# A nanobody at the surface of CcmA

The target is the cell shape determination protein CcmA from Bacteroidota.

Target sequence: MKKKVGVMADSPDRLNVIVEGSKIIGDFIAESNVRIDGEIQGNVSSSAKIVIGQTGTITGNLICADADVEGRIEGTLKVEGLLTLRSKAKVTGEIVTAKIQIEEGAEFSGQCKMSNFSSETATSRSKENSLQEDVVY

Starting nanobody, numbered sequentially rather than by an antibody scheme: QLQLVESGGGLVQPGGSLRLSCEASGFTSGFRFAYWYRQAPGKQRELVAFISLWDDTIYADSVKGRFTISRDNAKNTVYLQMNSLRPEDTAIYYCAKANRRDGETTIYWGKGTPVTVSS

Here is the predicted structure of the unmutated complex.
């Protein structure tokens, strides 16, 4: 159990949503969960989870902690933890992820490399945290 | 006790440079994803720079080519090198560290370090 931080901890419930029909040309950078139902041409990043809805399209790079893809991505996906490709997902390009789950019907064309960063971090944290933890107040 | 401590701010003339540091302590993991934000008086906090676990970097348009984010996890520190500073860069600069457990993300913020760019 860890005690309250000496810094300001802000875990907003906010979800950034890019609505169907919207288009962003450029970079979208967030620290919160993001749902994308529109089109982004550029880099999309978050230290949290990104969900690409069925109507969502990314052309460029997706960088995040976890990803859940129903829509279309052309480019590079770098996911620290779990990448889930849902049954209608279409991904072309390169994937780097610690874990991947692929539902029947998902389409992927390109290369997938399994990352060790998250595994080593998780292992170290598990080893320590069986006695201490992950604390937030 | 978890802490993020920014340093390196101060008063500088236009065209000058500053290097901000953000040292993390008490966390069980290093900086995986990290951010620099800034907030000028009377304005909303805005993102300045992002660095990923793989050292990919992304910057706000207003600072591209002038600012560089970097990370040294051996020192549990993230940096922001700020060159060619302009009066509109005047703000309190905050670092942010993302921590993720059991699908939940918590963002930890430092207290901030003030930067003033003026003649």

All structures and binding effects described here come from computation, not from experiment.

## The CDR3 arginines

In the first trial, R101D is predicted to be harmless, and the starting design remains the running best. Neither arginine nor aspartate at this CDR3 position holds a steady contact with the target, which probably explains why reversing the charge matters so little.

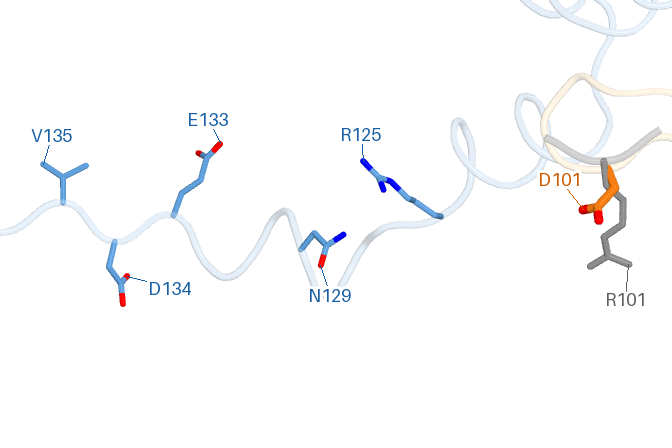
R101D with target Arg125, Asn129 and Glu133; in close-ups the old side chain is gray, the new one orange and target residues blue. Each close-up shows one of several predicted models, with close polar atoms joined by dashes; the discussion ignores those that don't recur across predictions.

Next door, R100M ranks lower. The binder's Arg100 forms a salt bridge with target Asp66, whereas methionine only rests against target Ala65. The pose shifts, and binder Ile107 and Tyr108 lose their contacts with target Asp10 and Ala9. The charge pair may help hold CDR3 in place.

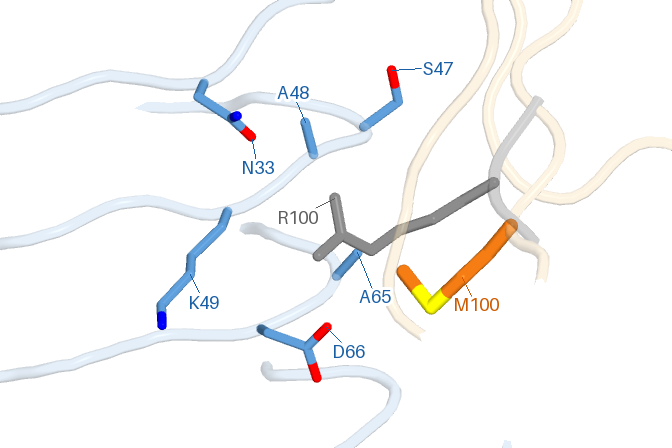
R100M with target Lys49, Ala65 and Asp66.

The predicted effect of R101Y is neutral, and the mutation is set aside. The pose moves, but tyrosine, like the arginine it replaces, finds no lasting partner on the target.

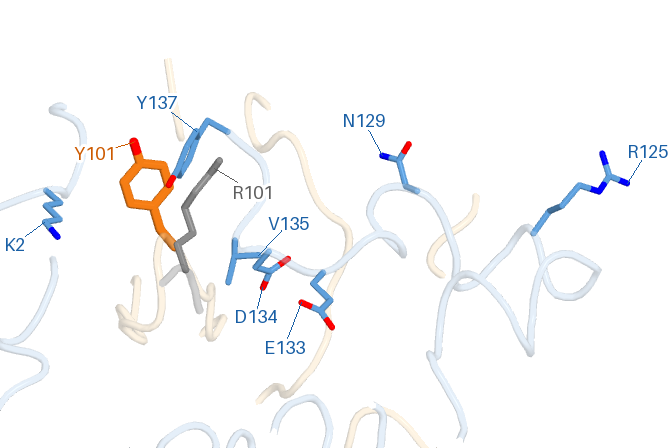
R101Y with target Arg125, Asn129, Glu133 and Tyr137.

## The flanks of CDR2 and CDR1

D56M, in CDR2, ranks level with the running best and is not kept. Binder Asp56 lies against target Ile63 and forms a salt bridge with Lys78. In a shifted pose, methionine meets target Asn43 and Ile63, and binder Phe33 also reaches Ile63. The new packing may offset the lost charge pair.

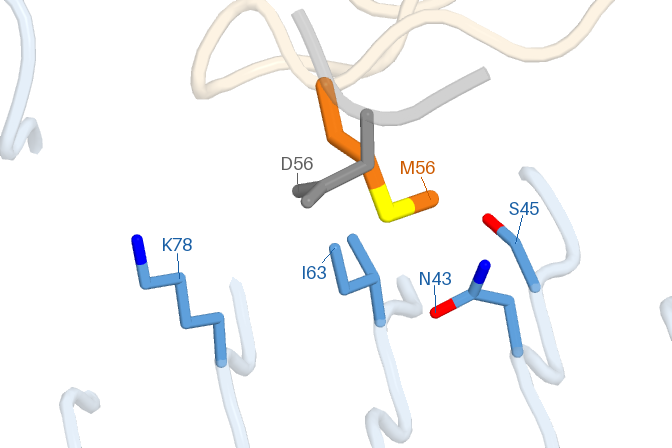
D56M with target Asn43, Ile63 and Lys78.

T28Y leaves the modelled interface about as good as before and is also set aside. Although the pose shifts, neither threonine nor the larger tyrosine at this CDR1 position engages the target consistently.

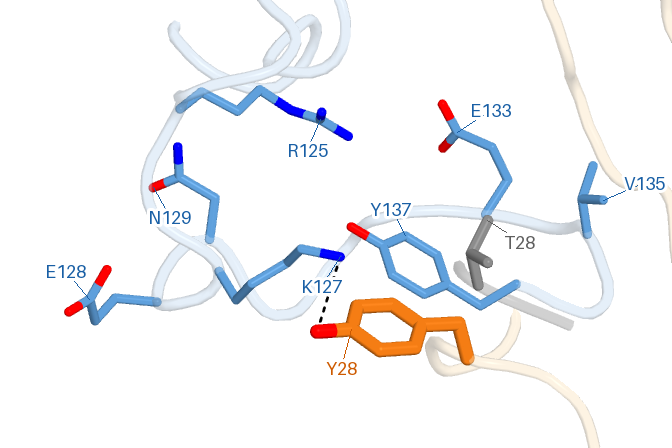
T28Y with target Arg125, Lys127 and Glu128.

With S29Q the modelled interface improves, and this design becomes the running best. Binder Ser29 has no stable contact, while the longer glutamine just grazes target Glu120. Elsewhere, framework Tyr37 gains packing against target Glu31. These small changes do not clearly explain the gain.

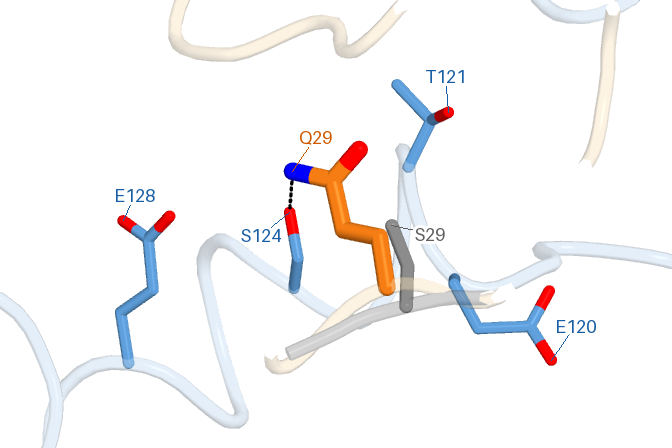
S29Q with target Glu120, Thr121, Ser124 and Glu128.

## Around target Glu80 and the C-terminal region

L53I is predicted to be harmless but is not carried forward. Either isomer at this CDR2 position sits against target Glu80 and Phe117, so the branching seems unimportant. Binder Arg32 and Tyr37 lose some packing at no evident cost.

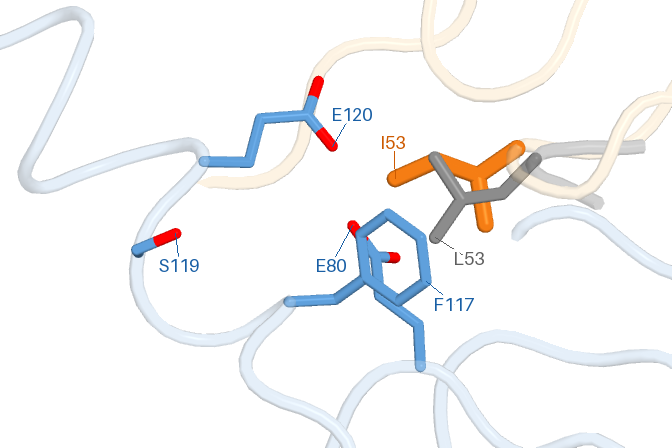
L53I with target Glu80, Phe117 and Glu120.

L53R+R101Y ranks higher, and both mutations join S29Q in the running best. Binder Arg53 preserves the packing on target Glu80 and Phe117 and adds salt bridges to Glu80 and Glu120. Arginine suits such a site, since its hydrocarbon stem can pack while its tip pairs with acids.

Binder Arg101, which by now touches target Glu128, gives way to a tyrosine that lies along Thr123, Ser124 and Arg125 and hydrogen-bonds to Glu128. Binder Leu2 and Thr28 also gain contacts in this region. R101Y was neutral in the starting design, but neither mutation is tested alone in this one, so the credit belongs to the pair.

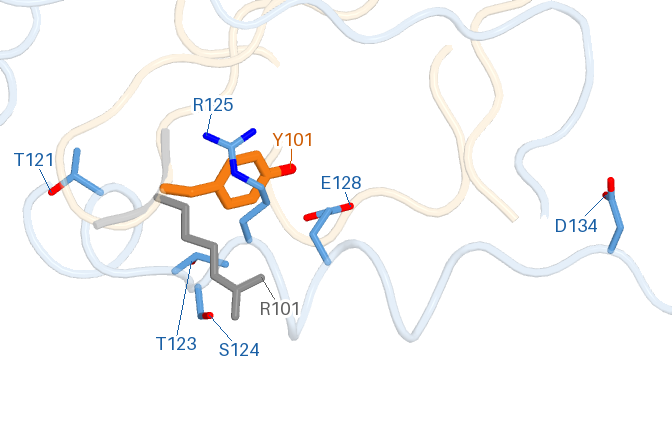
R101Y with target Thr123, Ser124, Arg125 and Glu128.

The predicted effect of R32F+N99D is strongly negative. In CDR1, Arg32 makes a salt bridge to target Glu80 and a hydrogen bond to the backbone of Ser47. Phenylalanine contacts both residues and Ala65 but can form neither bond. In CDR3, Asp99 loses the faint contact of Asn99 with target Glu128, and binder Leu2 and Thr28 lose contacts there too. Removing a positive charge and adding a negative one plausibly suits this acidic surface poorly, though the two effects cannot be separated.

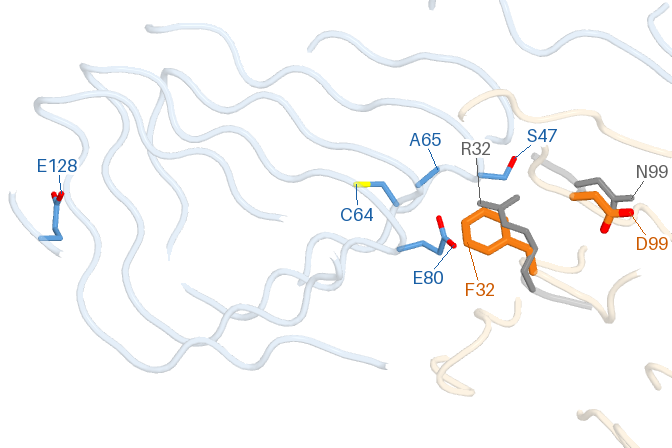
R32F+N99D with target Ser47, Ala65, Glu80 and Glu128.

## The two ends of the target chain

I107Y is predicted to be harmful. Both residues at this CDR3 position share a backbone hydrogen bond with target Asp10 and lean on Pro12 and Glu31. The losses lie elsewhere: binder Thr106 no longer bonds to target Arg125, and binder Leu2 leaves target Gln132. The bulkier ring may disturb the surrounding loop.

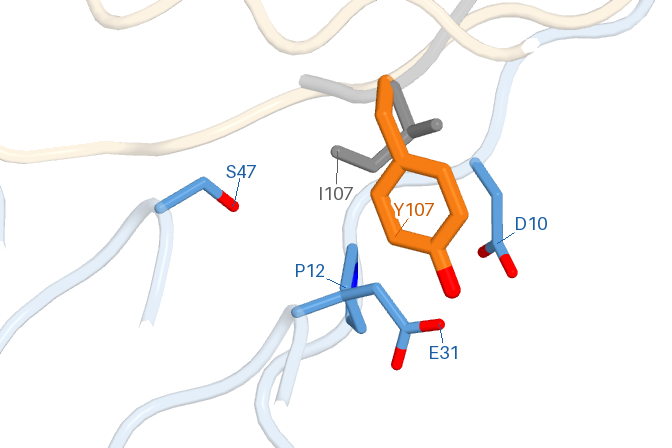
I107Y with target Asp10, Pro12 and Glu31.

Under F27N the modelled interface deteriorates. Binder Phe27 only brushes target Glu128, and asparagine has no steady partner. Binder Leu2 parts from target Glu128 and Gln132, and binder Thr28 loses its backbone hydrogen bond to Glu128. The ring may support the shape of CDR1, since its direct contact seems too slight to explain the result.

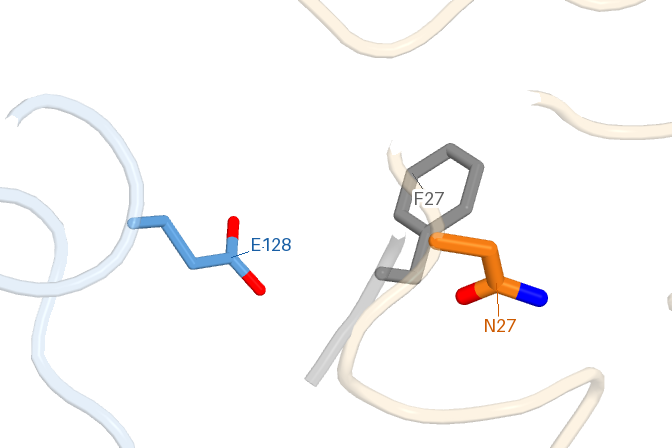
F27N with target Glu128.

## The target's strands and their surroundings

Y35H+W54L ranks below the running best. Binder Tyr35 hydrogen-bonds to the backbone of target Ala30 and Ser47 and to the Ser47 side chain, while histidine retains only the packing on Glu31. Binder Trp54 spans target Ile63, Lys78, Val79, Glu80 and Phe117, of which leucine reaches just Lys78 and Phe117. Both smaller side chains give up contacts, and either or both could be responsible.

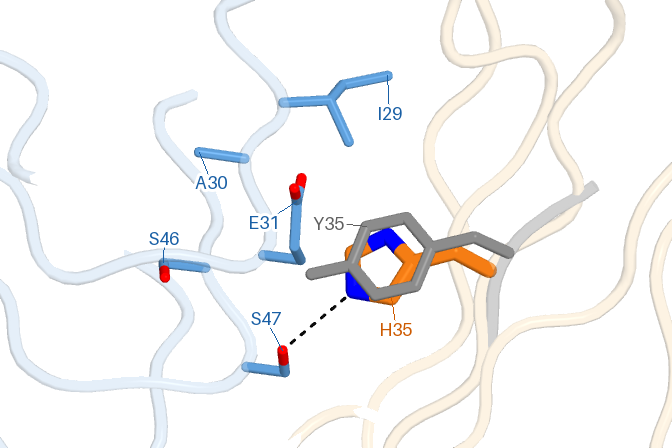
Y35H with target Ala30, Glu31 and Ser47.

N99L has a negative predicted effect. Asn99 of CDR3 scarcely reaches target Glu128, and leucine holds no contact. The pose shifts, binder Thr28 loses its hydrogen bonds to Glu128, and binder Leu2 leaves target Gln132. This suggests an indirect role for asparagine, perhaps in shaping the loop.

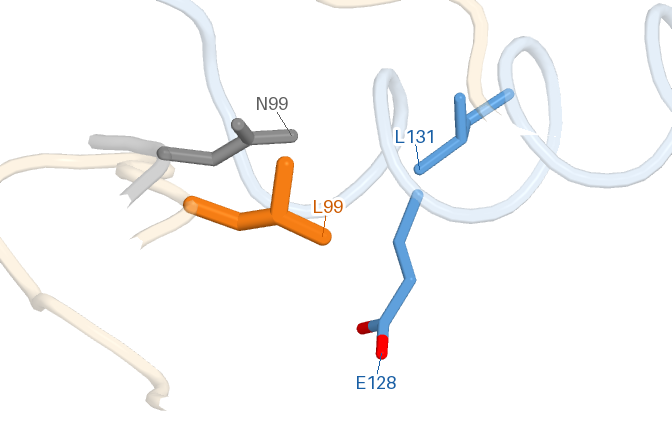
N99L with target Glu128 and Leu131.

With D56Y, the design ranks lower. The binder trades its salt bridge to target Lys78 for a hydrogen bond to Asn43, while still touching Ile63. Methionine lost the same bridge harmlessly in an earlier design, so the ring's bulk may be the problem. Farther away, binder Ile107 and Trp109 lose their packing on target Pro12 and Met8.

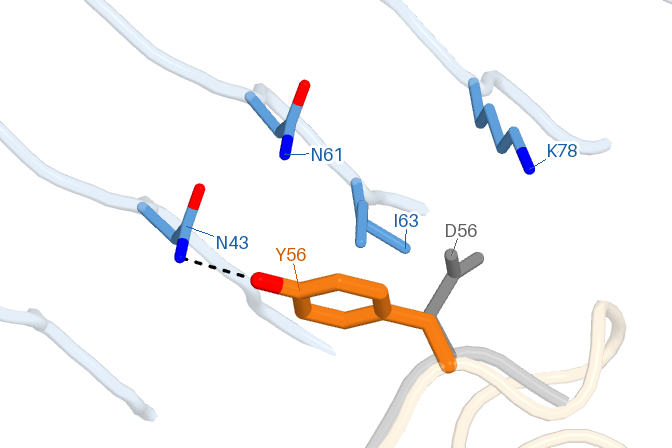
D56Y with target Asn43, Ile63 and Lys78.

## CDR3 and CDR2 beside the C-terminal region

Y101E is predicted to be harmless, and the running best keeps its tyrosine. Glutamate gives up the ring's contacts with target Thr123, Ser124, Arg125 and Glu128, and binder Leu2 and Thr28 lose the same contacts as under F27N. This patch apparently contributes less than its size suggests.

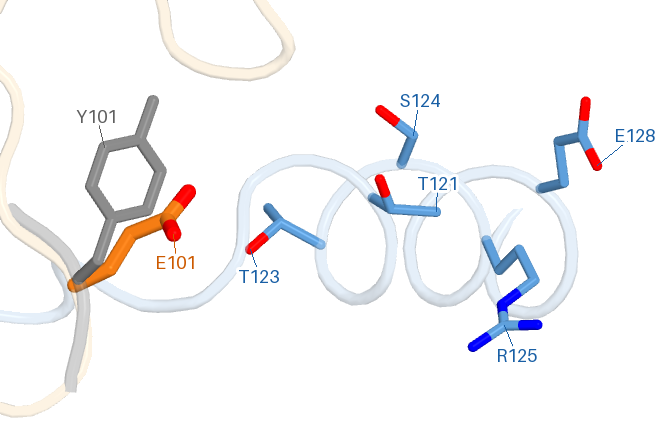
Y101E with target Thr123, Ser124, Arg125 and Glu128.

Y101D also ranks about the same and is not adopted. The shorter acid has no stable contact and sheds the same interactions. This tolerance hints that Arg53 matters more than Tyr101 in the earlier pair, and that lost Leu2 and Thr28 contacts cannot alone explain the setbacks in other trials.

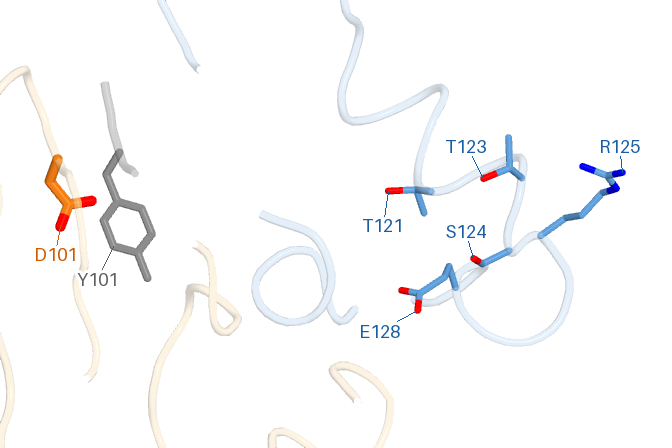
Y101D with target Thr123, Ser124, Arg125 and Glu128.

With R53N+A98Q the modelled interface deteriorates sharply. Binder Asn53 still touches target Phe117 and hydrogen-bonds to Glu80, but the salt bridges to Glu80 and Glu120 are gone. In CDR3, where Ala98 only skims target Ser47, glutamine bonds to the Ser47 backbone and to Glu80, while binder Arg32 loses its own bond to that backbone. Lost charge pairing, crowding by glutamine or both may outweigh the new hydrogen bonds.

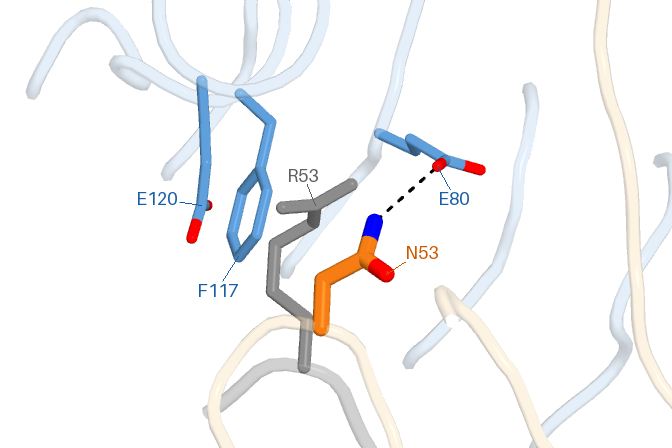
R53N with target Glu80, Phe117 and Glu120.

The predicted effect of D102N is neutral, and the running best stands. Binder Asp102 lightly touches the target from Thr121 to Arg125, and asparagine grazes part of the same stretch. Neither forms a salt bridge or hydrogen bond with it, so the charge appears dispensable.

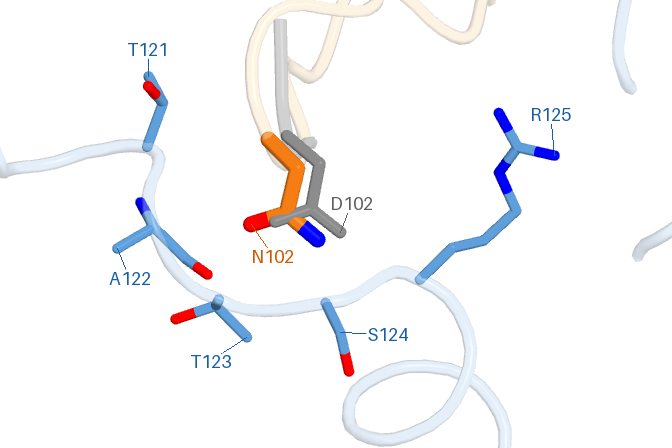
D102N with target Thr121, Ala122, Ser124 and Arg125.

## The whole interface

The best design overall carries S29Q+L53R+R101Y. It ranks higher than the starting nanobody, and its interface is predicted with confidence.

Final sequence: QLQLVESGGGLVQPGGSLRLSCEASGFTQGFRFAYWYRQAPGKQRELVAFISRWDDTIYADSVKGRFTISRDNAKNTVYLQMNSLRPEDTAIYYCAKANRYDGETTIYWGKGTPVTVSS

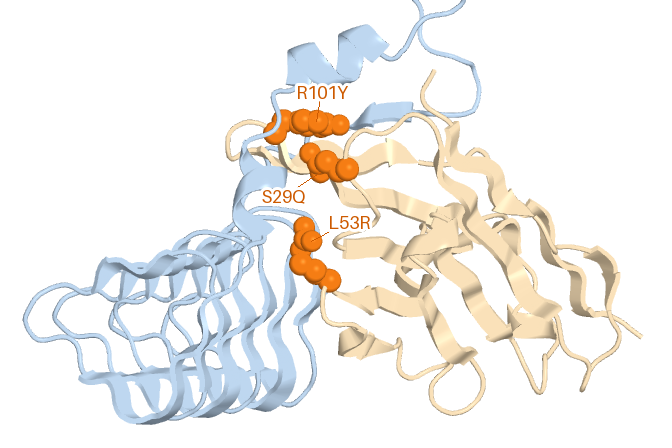
The final complex, with the target pale blue, the binder pale orange and side chains that differ from the start as orange spheres.

The predictions favor a binder that meets CcmA's acidic residues with well-placed arginines: Arg32 and Arg53 at target Glu80, Arg53 also at Glu120, and Arg100 at Asp66. They also favor keeping the binder's large aromatics, with Tyr35 bonding to target Ala30 and Ser47, and Trp54 covering the patch around Ile63, Lys78 and Phe117. The support for binder positions 32, 35, 53 and 54 comes from paired mutations. Binder Ile107 and Trp109 add backbone pairing with the target strand at Asp10 and Met8.

At the binder's periphery, the predictions prefer Gln29, Phe27 and Asn99 despite their scant contacts, while positions 101 and 102 accept every side chain tried. They argue against replacing the salt-bridging arginines with neutral residues, putting a bulky tyrosine at 56 or 107, or shrinking the aromatics at 35 and 54 together.